The surface that the binder covers is a patch of helices and loops, rich in aromatic side chains and bordered by charged ones, on an RNA-guided endonuclease of the InsQ/TnpB family from Parasutterella excrementihominis. The binder is a helical minibinder of 63 residues. Every complex described here is a computed model, and every outcome is a prediction rather than a measurement.

Target sequence: MLIRRGFKFELKPNGMQSQLMKQFCGCARYVYNRTLSLERSLYKKDNKHSFKYAEAANRLPEWKKKNPFLKECHSQVLQQSLKDLNQAYTNFFRKRANFPKYKEKFRNDSIRFPQGVELDEAKQQIRLPKIGWVGYRKSRDIMGAIKNVTAADVARSGMSAYRLSMKFPHLLRTLQK

Starting binder: MLKKPTLNTFFALQDIFKSWQKRKRELGIKRLSKKDRKLLKKILKKYPMSKRVRRFFEKILNA

A model of the two together, with the target as the first chain:
Amino acid sequence: MLIRRGFKFELKPNGMQSQLMKQFCGCARYVYNRTLSLERSLYKKDNKHSFKYAEAANRLPEWKKKNPFLKECHSQVLQQSLKDLNQAYTNFFRKRANFPKYKEKFRNDSIRFPQGVELDEAKQQIRLPKIGWVGYRKSRDIMGAIKNVTAADVARSGMSAYRLSMKFPHLLRTLQK
Amino acid sequence: MLKKPTLNTFFALQDIFKSWQKRKRELGIKRLSKKDRKLLKKILKKYPMSKRVRRFFEKILNA
Repeated sequence: MLIRRGFKFELKPNGMQSQLMKQFCGCARYVYNRTLSLERSLYKKDNKHSFKYAEAANRLPEWKKKNPFLKECHSQVLQQSLKDLNQAYTNFFRKRANFPKYKEKFRNDSIRFPQGVELDEAKQQIRLPKIGWVGYRKSRDIMGAIKNVTAADVARSGMSAYRLSMKFPHLLRTLQK
Repeated sequence: MLKKPTLNTFFALQDIFKSWQKRKRELGIKRLSKKDRKLLKKILKKYPMSKRVRRFFEKILNA
């Protein structure tokens, strides 16, 4: 029986990598907020309109053309930002009383890499697409093949820090204790 | 049996809330409009939500 497990480690990006990660967070936030605003407008025009990931993703090439800074971000990060929109509304209805808000700069920023990452456990480094090999502080052994990775900005004493969250789809939860 | 809430469900609730706030602020009317009451009742019956979210909108419905 396989268990899906998440691992949380501190990332240790250098100055250039940290800047790229901030840029990726900005791109993800832009796509999320712009899509929310657009879907709002479409709903106002036709209340039978519904959000569909494929339709939203098809707008990304045009948005990259009009907003060249989006080209600097890995495309899967932008696509994942669109997928996160549905999760935000699920969370609103299941977990919170307050309405989800537009994402704010420097608050709960994160980027997700659904694929294309590599782990070098011997060197304690993870390769993030377009960012490169980033060191991390290992707190326990990793088991399984790495897949979905989230780098989240966590504010500590007024400084940005990134926490790596990894999920391993080939591990199933053990039913035994 | 209950339908999964969607982005449109969220937009509908957001519109009701904003309209309610505007009427309260500009007209001093605490009650929802007839249209918004009808829609809110339909949403609360049709879609699952946490007790906190449901209680919040029930307060607005009954204001």

Each mutant carries one or two swaps in the binder and is compared with the reference, the best design so far, which is initially the starting binder.

The first mutant changes Leu7 to Glu and Phe11 to Tyr, both in helix 1. Leu7 lies against the target's Glu39, Phe51 and Tyr89, and Phe11 against its Leu36, Glu39, Arg40 and Tyr43. The pair is predicted to be deleterious. No reliable pose emerges. A carboxylate near the target's Glu39 may be repelled, but the two swaps cannot be judged separately.

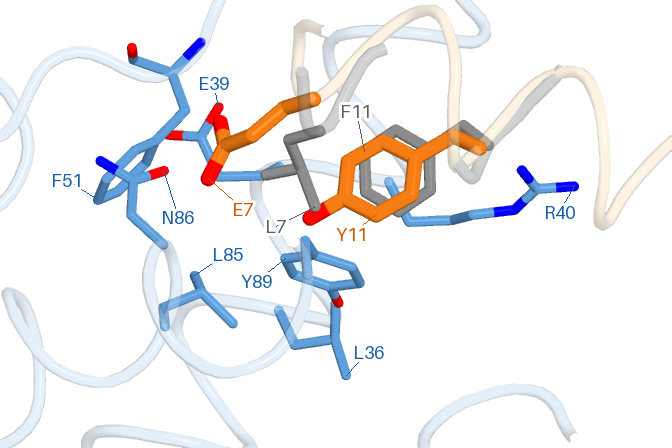
Leu7 to Glu and Phe11 to Tyr laid onto the reference pose, with old side chains gray, new ones orange and target residues, including Glu39, Arg40 and Tyr89, blue. These views use one predicted model apiece and draw its polar contacts as dashes; the text counts only contacts that most of the models share.

Next, Leu7 to Met is combined with Arg52 to Glu in helix 3, where the arginine only grazes the target's Ala97. This mutant is expected to be a stronger binder and becomes the reference. Met7 keeps leucine's partners and adds the target's Leu85, while Glu52 rests against the target's Arg96. Longer hydrophobic reach or better charge complementarity could be responsible.

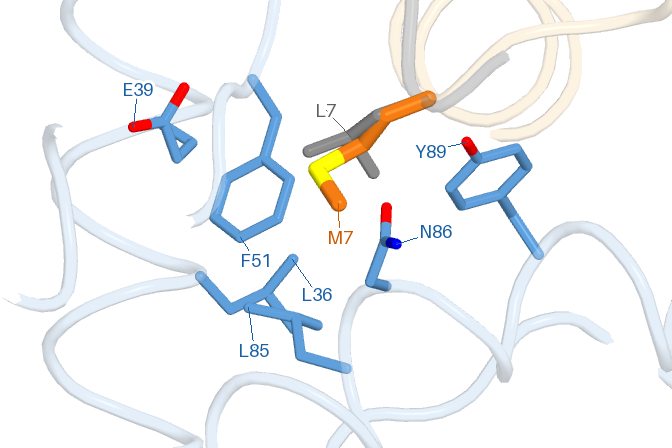
Leu7 to Met among the target's Glu39, Phe51, Leu85 and Tyr89.

Asn8, in helix 1, touches the target's Tyr43 and hydrogen-bonds to the backbone of its Asn47 and His49. Changing Asn8 to Met is predicted to be strongly deleterious. The binder can no longer be placed with confidence, probably because methionine cannot supply those hydrogen bonds to the target's loop.

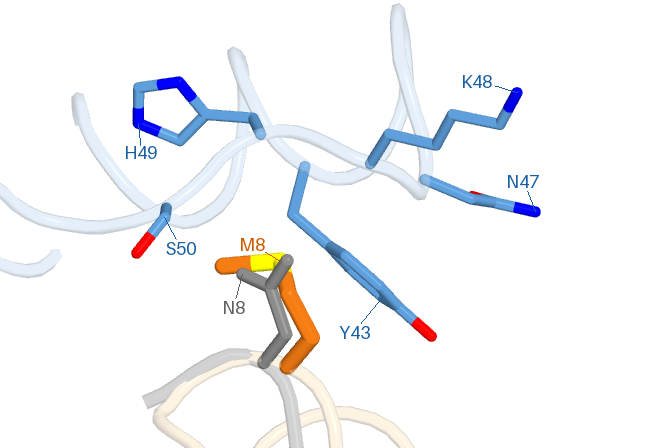
Asn8 to Met beside the target's Tyr43, Asn47 and His49.

Pro48 to Lys alters a loop residue with no lasting target contact. The swap is predicted to be beneficial and is carried forward. Lys48 just brushes the target's Phe93, while the binder's Met49 loses its contact with that ring. These contacts do not explain the gain.

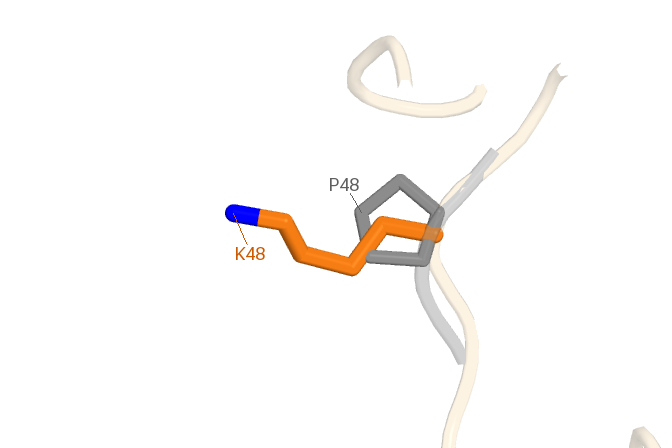
Pro48 to Lys, with no target residue near enough to draw.

Another mutant returns Met7 to Leu and changes Phe11 to Leu. In the current reference, Met7 touches the target's Phe51 and Tyr89, and Phe11 retains its original partners. A much weaker binder is expected, and its pose is uncertain. Undoing Met7 may contribute, and leucine at position 11 probably covers less of the target's helix than a flat ring does.

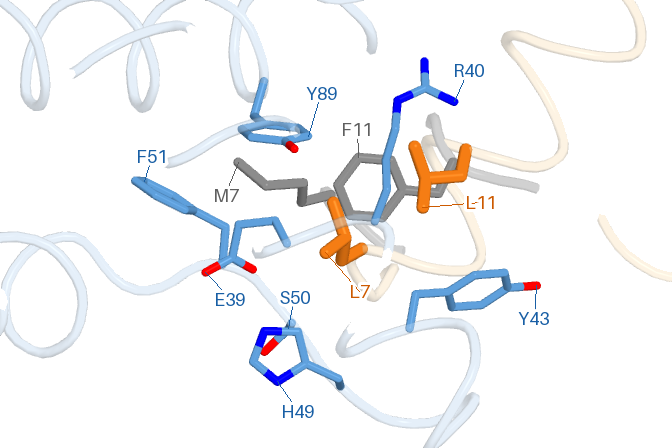
Met7 to Leu and Phe11 to Leu near the target's Arg40, Tyr43, Phe51 and Tyr89.

Phe57 to Trp enlarges a helix 3 ring that meets the target's Phe92 and Phe99. The swap is predicted to be deleterious. Trp57 still touches Phe99, but both it and the binder's Val53 lose Phe92, suggesting that the extra bulk shifts how this helix sits.

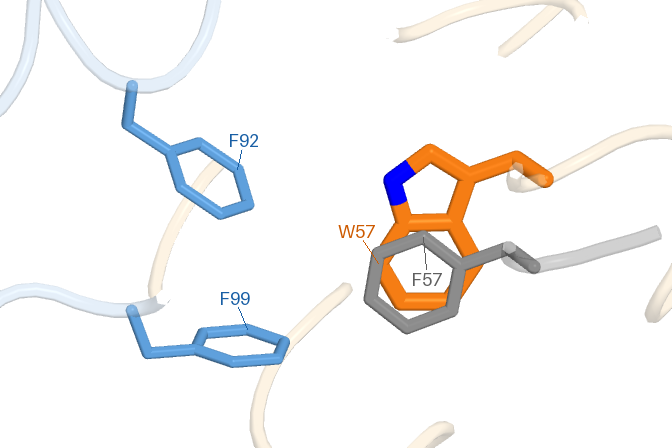
Phe57 to Trp beside the target's Phe92 and Phe99.

Phe17, in helix 1, also leans on the target's Phe99. With Phe17 to Glu, the mutant is expected to be a weaker binder. Glu17 still reaches Phe99, but a hydrogen bond from the binder's Gln14 to the target's Arg40 disappears. A carboxylate is likely a poorer partner for a nonpolar ring, even when the contact survives.

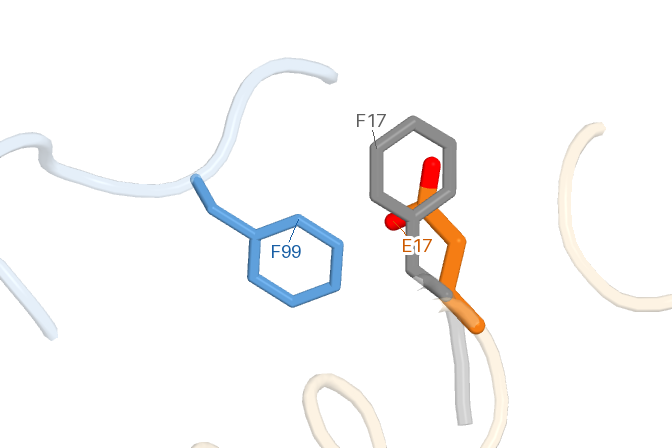
Phe17 to Glu next to the target's Phe99.

Phe11 to Gln puts an amide in place of the ring lying on the target's Leu36, Glu39, Arg40 and Tyr43. This is predicted to be highly deleterious, and the model gives no dependable pose. Glutamate and arginine have nonpolar stems beneath their charged tips, so this site may suit a ring better than its charges suggest.

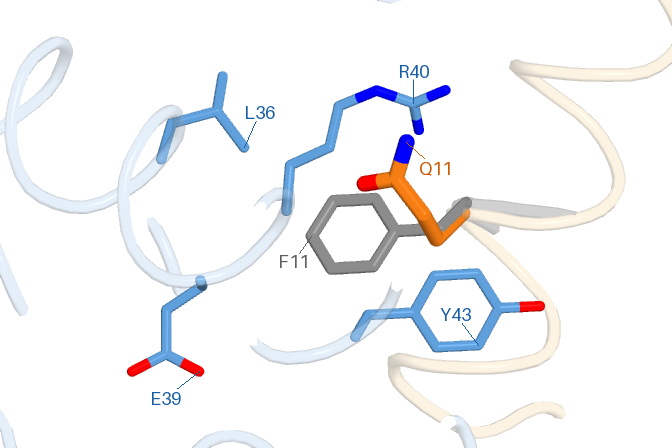
Phe11 to Gln laid onto the reference pose, with the target's Leu36, Glu39, Arg40 and Tyr43.

Thr9 to Leu, in helix 1, comes together with Phe57 to Val. Thr9 touches the target's Phe93, and Phe57 its Phe92 and Phe99. The result is expected to be a far weaker binder, with no settled placement. Valine may be too short where tryptophan seemed too bulky, though the swap at position 9 could equally be responsible.

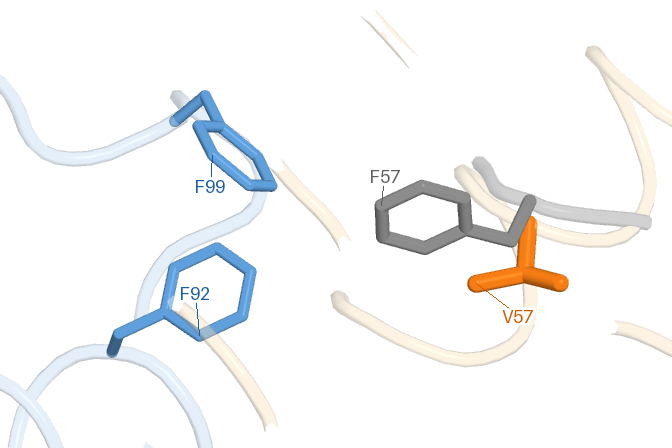
Phe57 to Val laid onto the reference pose, near the target's Phe92 and Phe99.

Phe10 projects from helix 1 into a cluster formed by the target's Tyr89, Phe92, Phe93, Phe99 and Pro100. Changing Phe10 to Met is predicted to be strongly beneficial, and this mutant becomes the reference. Met10 keeps the same partners while its neighbors rearrange: the binder's Leu13 gains the target's Phe92, Val53 trades Phe92 for the target's Ala97, and Phe57 loses Phe99. A flexible, nonpolar chain plausibly fits among these rings more easily than another rigid ring.

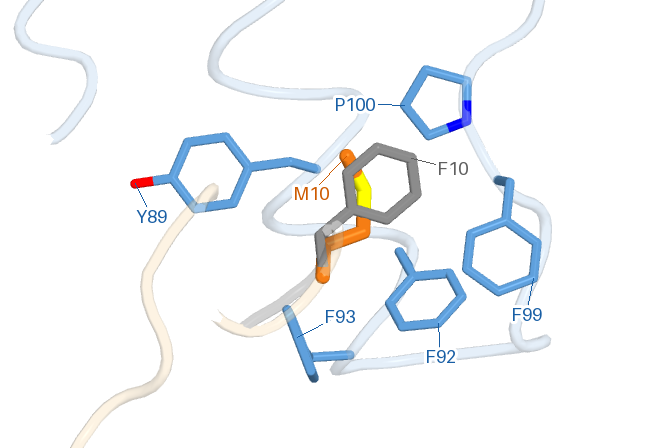
Phe10 to Met among the target's Tyr89, Phe92, Phe93, Phe99 and Pro100.

Met7 to Ile introduces a branched side chain where methionine spans the target's Glu39, Phe51, Leu85 and Tyr89. A weaker binder is expected. Ile7 holds only Phe51 and Tyr89. Like leucine, it misses Leu85, which supports the idea that reach matters here.

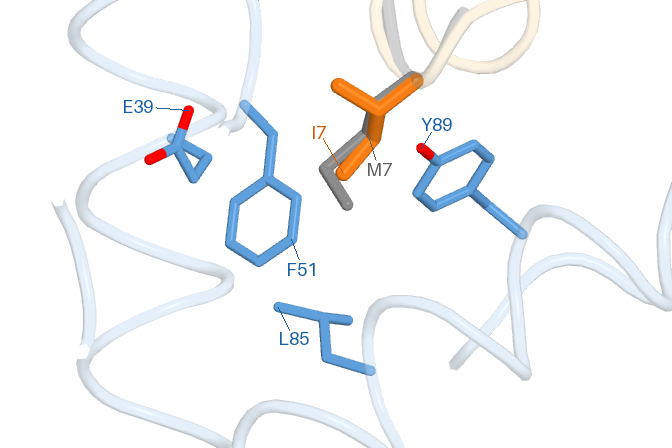
Met7 to Ile with the target's Glu39, Phe51, Leu85 and Tyr89.

Phe11 to His offers a smaller, more polar ring to phenylalanine's partners, the target's Leu36, Glu39, Arg40 and Tyr43. The swap is predicted to be severely deleterious. No trustworthy pose is found, and aromatic character alone appears insufficient at this site.

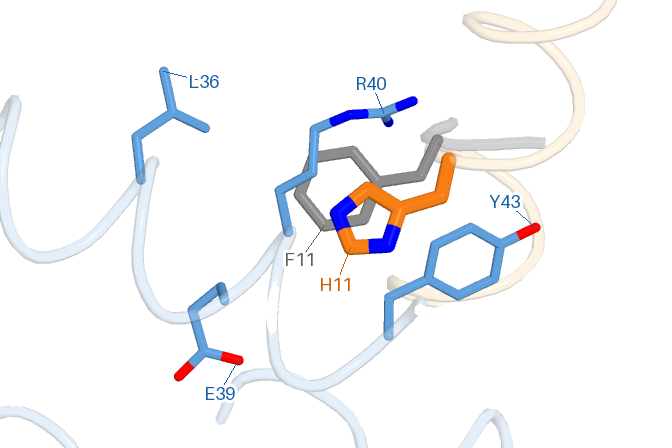
Phe11 to His laid onto the reference pose, with the target's Leu36, Glu39, Arg40 and Tyr43.

Gln21 to Glu adds a negative charge at a helix 1 position that makes no consistent contact with the target. The mutant is expected to be a much weaker binder. Its placement is uncertain, and the contacts offer no explanation.

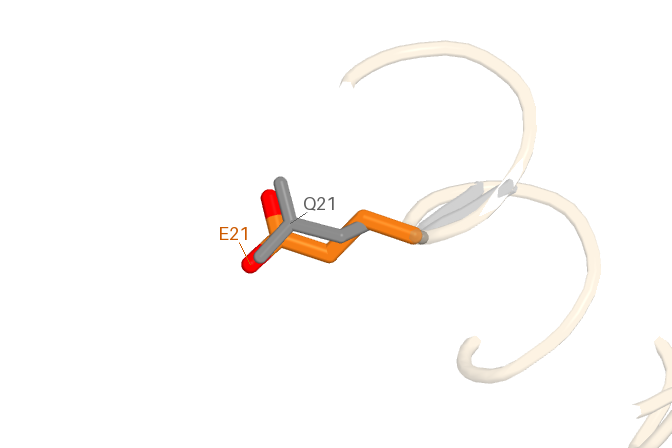
Gln21 to Glu laid onto the reference pose, with no target residue in drawing range.

Phe11 to Tyr, now on its own, adds a hydroxyl to the ring resting on the target's Leu36, Glu39, Arg40 and Tyr43. It is predicted to be strongly deleterious, leaving no reliable pose. The hydroxyl may lack room or be costly to bury, consistent with a site that prefers a wholly nonpolar ring.

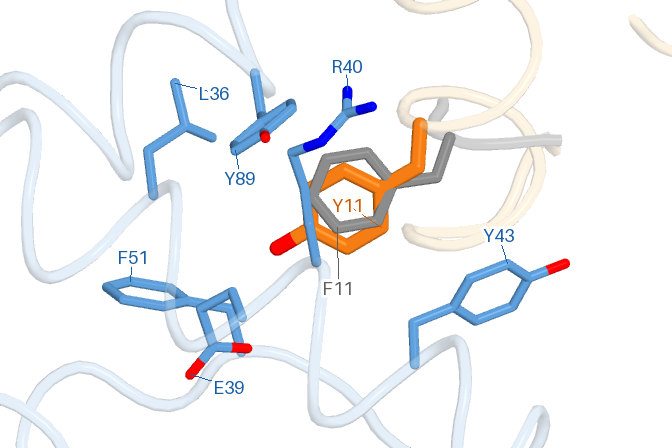
Phe11 to Tyr near the target's Leu36, Glu39, Arg40 and Tyr43.

Gln21 to Glu is then paired with Lys46 to Glu in helix 2. Neither original residue stays in touch with the target. A far weaker binder is expected, and the pose is unresolved. The swap at position 21 was enough for a large predicted loss by itself, so the role of position 46 remains unknown.

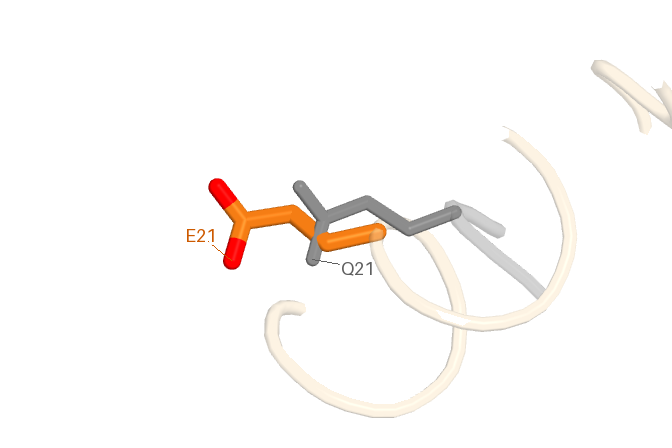
Gln21 to Glu in the double mutant, with no target residue close enough to show.

Gln14, in helix 1, lies against the target's Phe99. Swapping Gln14 to Tyr is predicted to be highly deleterious. The model cannot seat the binder convincingly. Although a ring might seem a natural partner for phenylalanine, there may be too little space for one here.

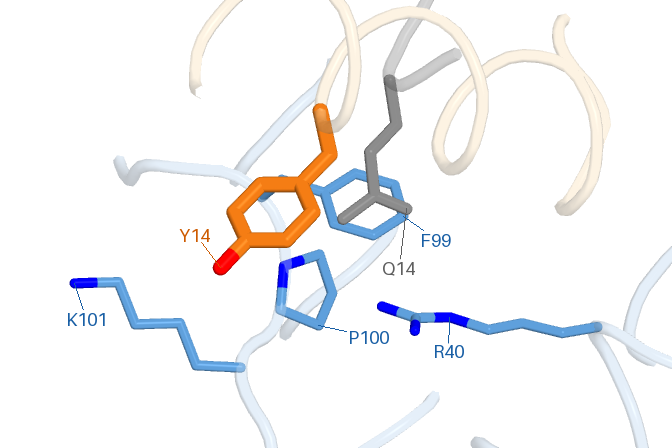
Gln14 to Tyr near the target's Arg40, Phe99 and Pro100.

Ala12 to Arg places a long, charged chain on helix 1 where a methyl group only skims the target's Tyr43. This mutant is expected to be a much weaker binder, without a well-defined pose. Crowding against the nearby target loop, or repulsion from its Lys48, is a possible cause.

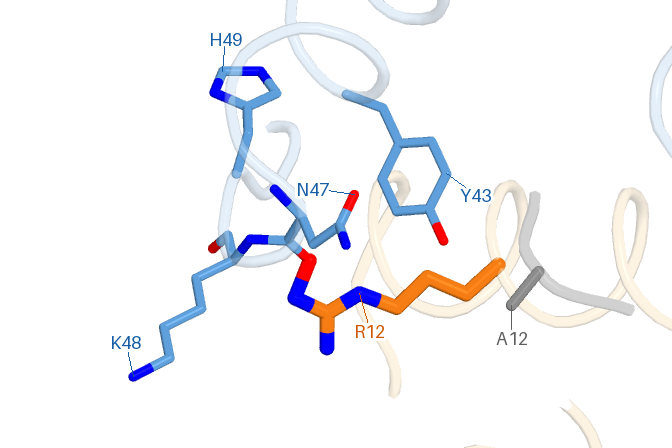
Ala12 to Arg beside the target's Tyr43, Asn47, Lys48 and His49.

The best design overall carries Leu7 to Met, Phe10 to Met, Pro48 to Lys and Arg52 to Glu. It is expected to be a far stronger binder than the starting design, and its interface is modeled with confidence.

Final binder: MLKKPTMNTMFALQDIFKSWQKRKRELGIKRLSKKDRKLLKKILKKYKMSKEVRRFFEKILNA

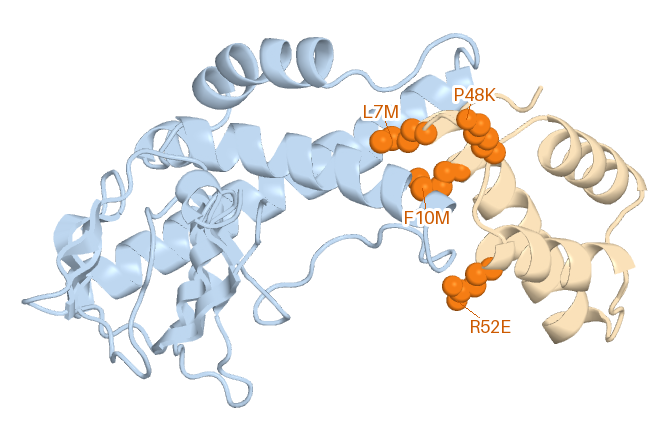
The whole final complex, with the target pale blue, the binder pale orange and the side chains that differ from the start as orange spheres.

Against this target, the predictions favor a binder whose first helix carries most of the interface. They prefer long, flexible, nonpolar side chains at positions 7 and 10, with Met7 reaching the target's Leu85 and Met10 entering its aromatic cluster. Position 11 favors phenylalanine over every replacement tried, and position 8 favors an asparagine that can hydrogen-bond to the target's loop backbone. Phe17 and Phe57 supply rings for the target's Phe99 and Phe92, respectively.

Glu52 sits by the target's Arg96, though its own contribution is never isolated, and Lys48 is favored for reasons the contacts leave open. The binder's Asp15 forms a salt bridge with the target's Arg40, and its Ser50 a backbone hydrogen bond with the target's Phe93, but neither is tested by a swap. The predictions argue against polar or smaller residues at position 11, isoleucine at 7, bulkier side chains at 12, 14 and 57, and glutamate at 17 or 21.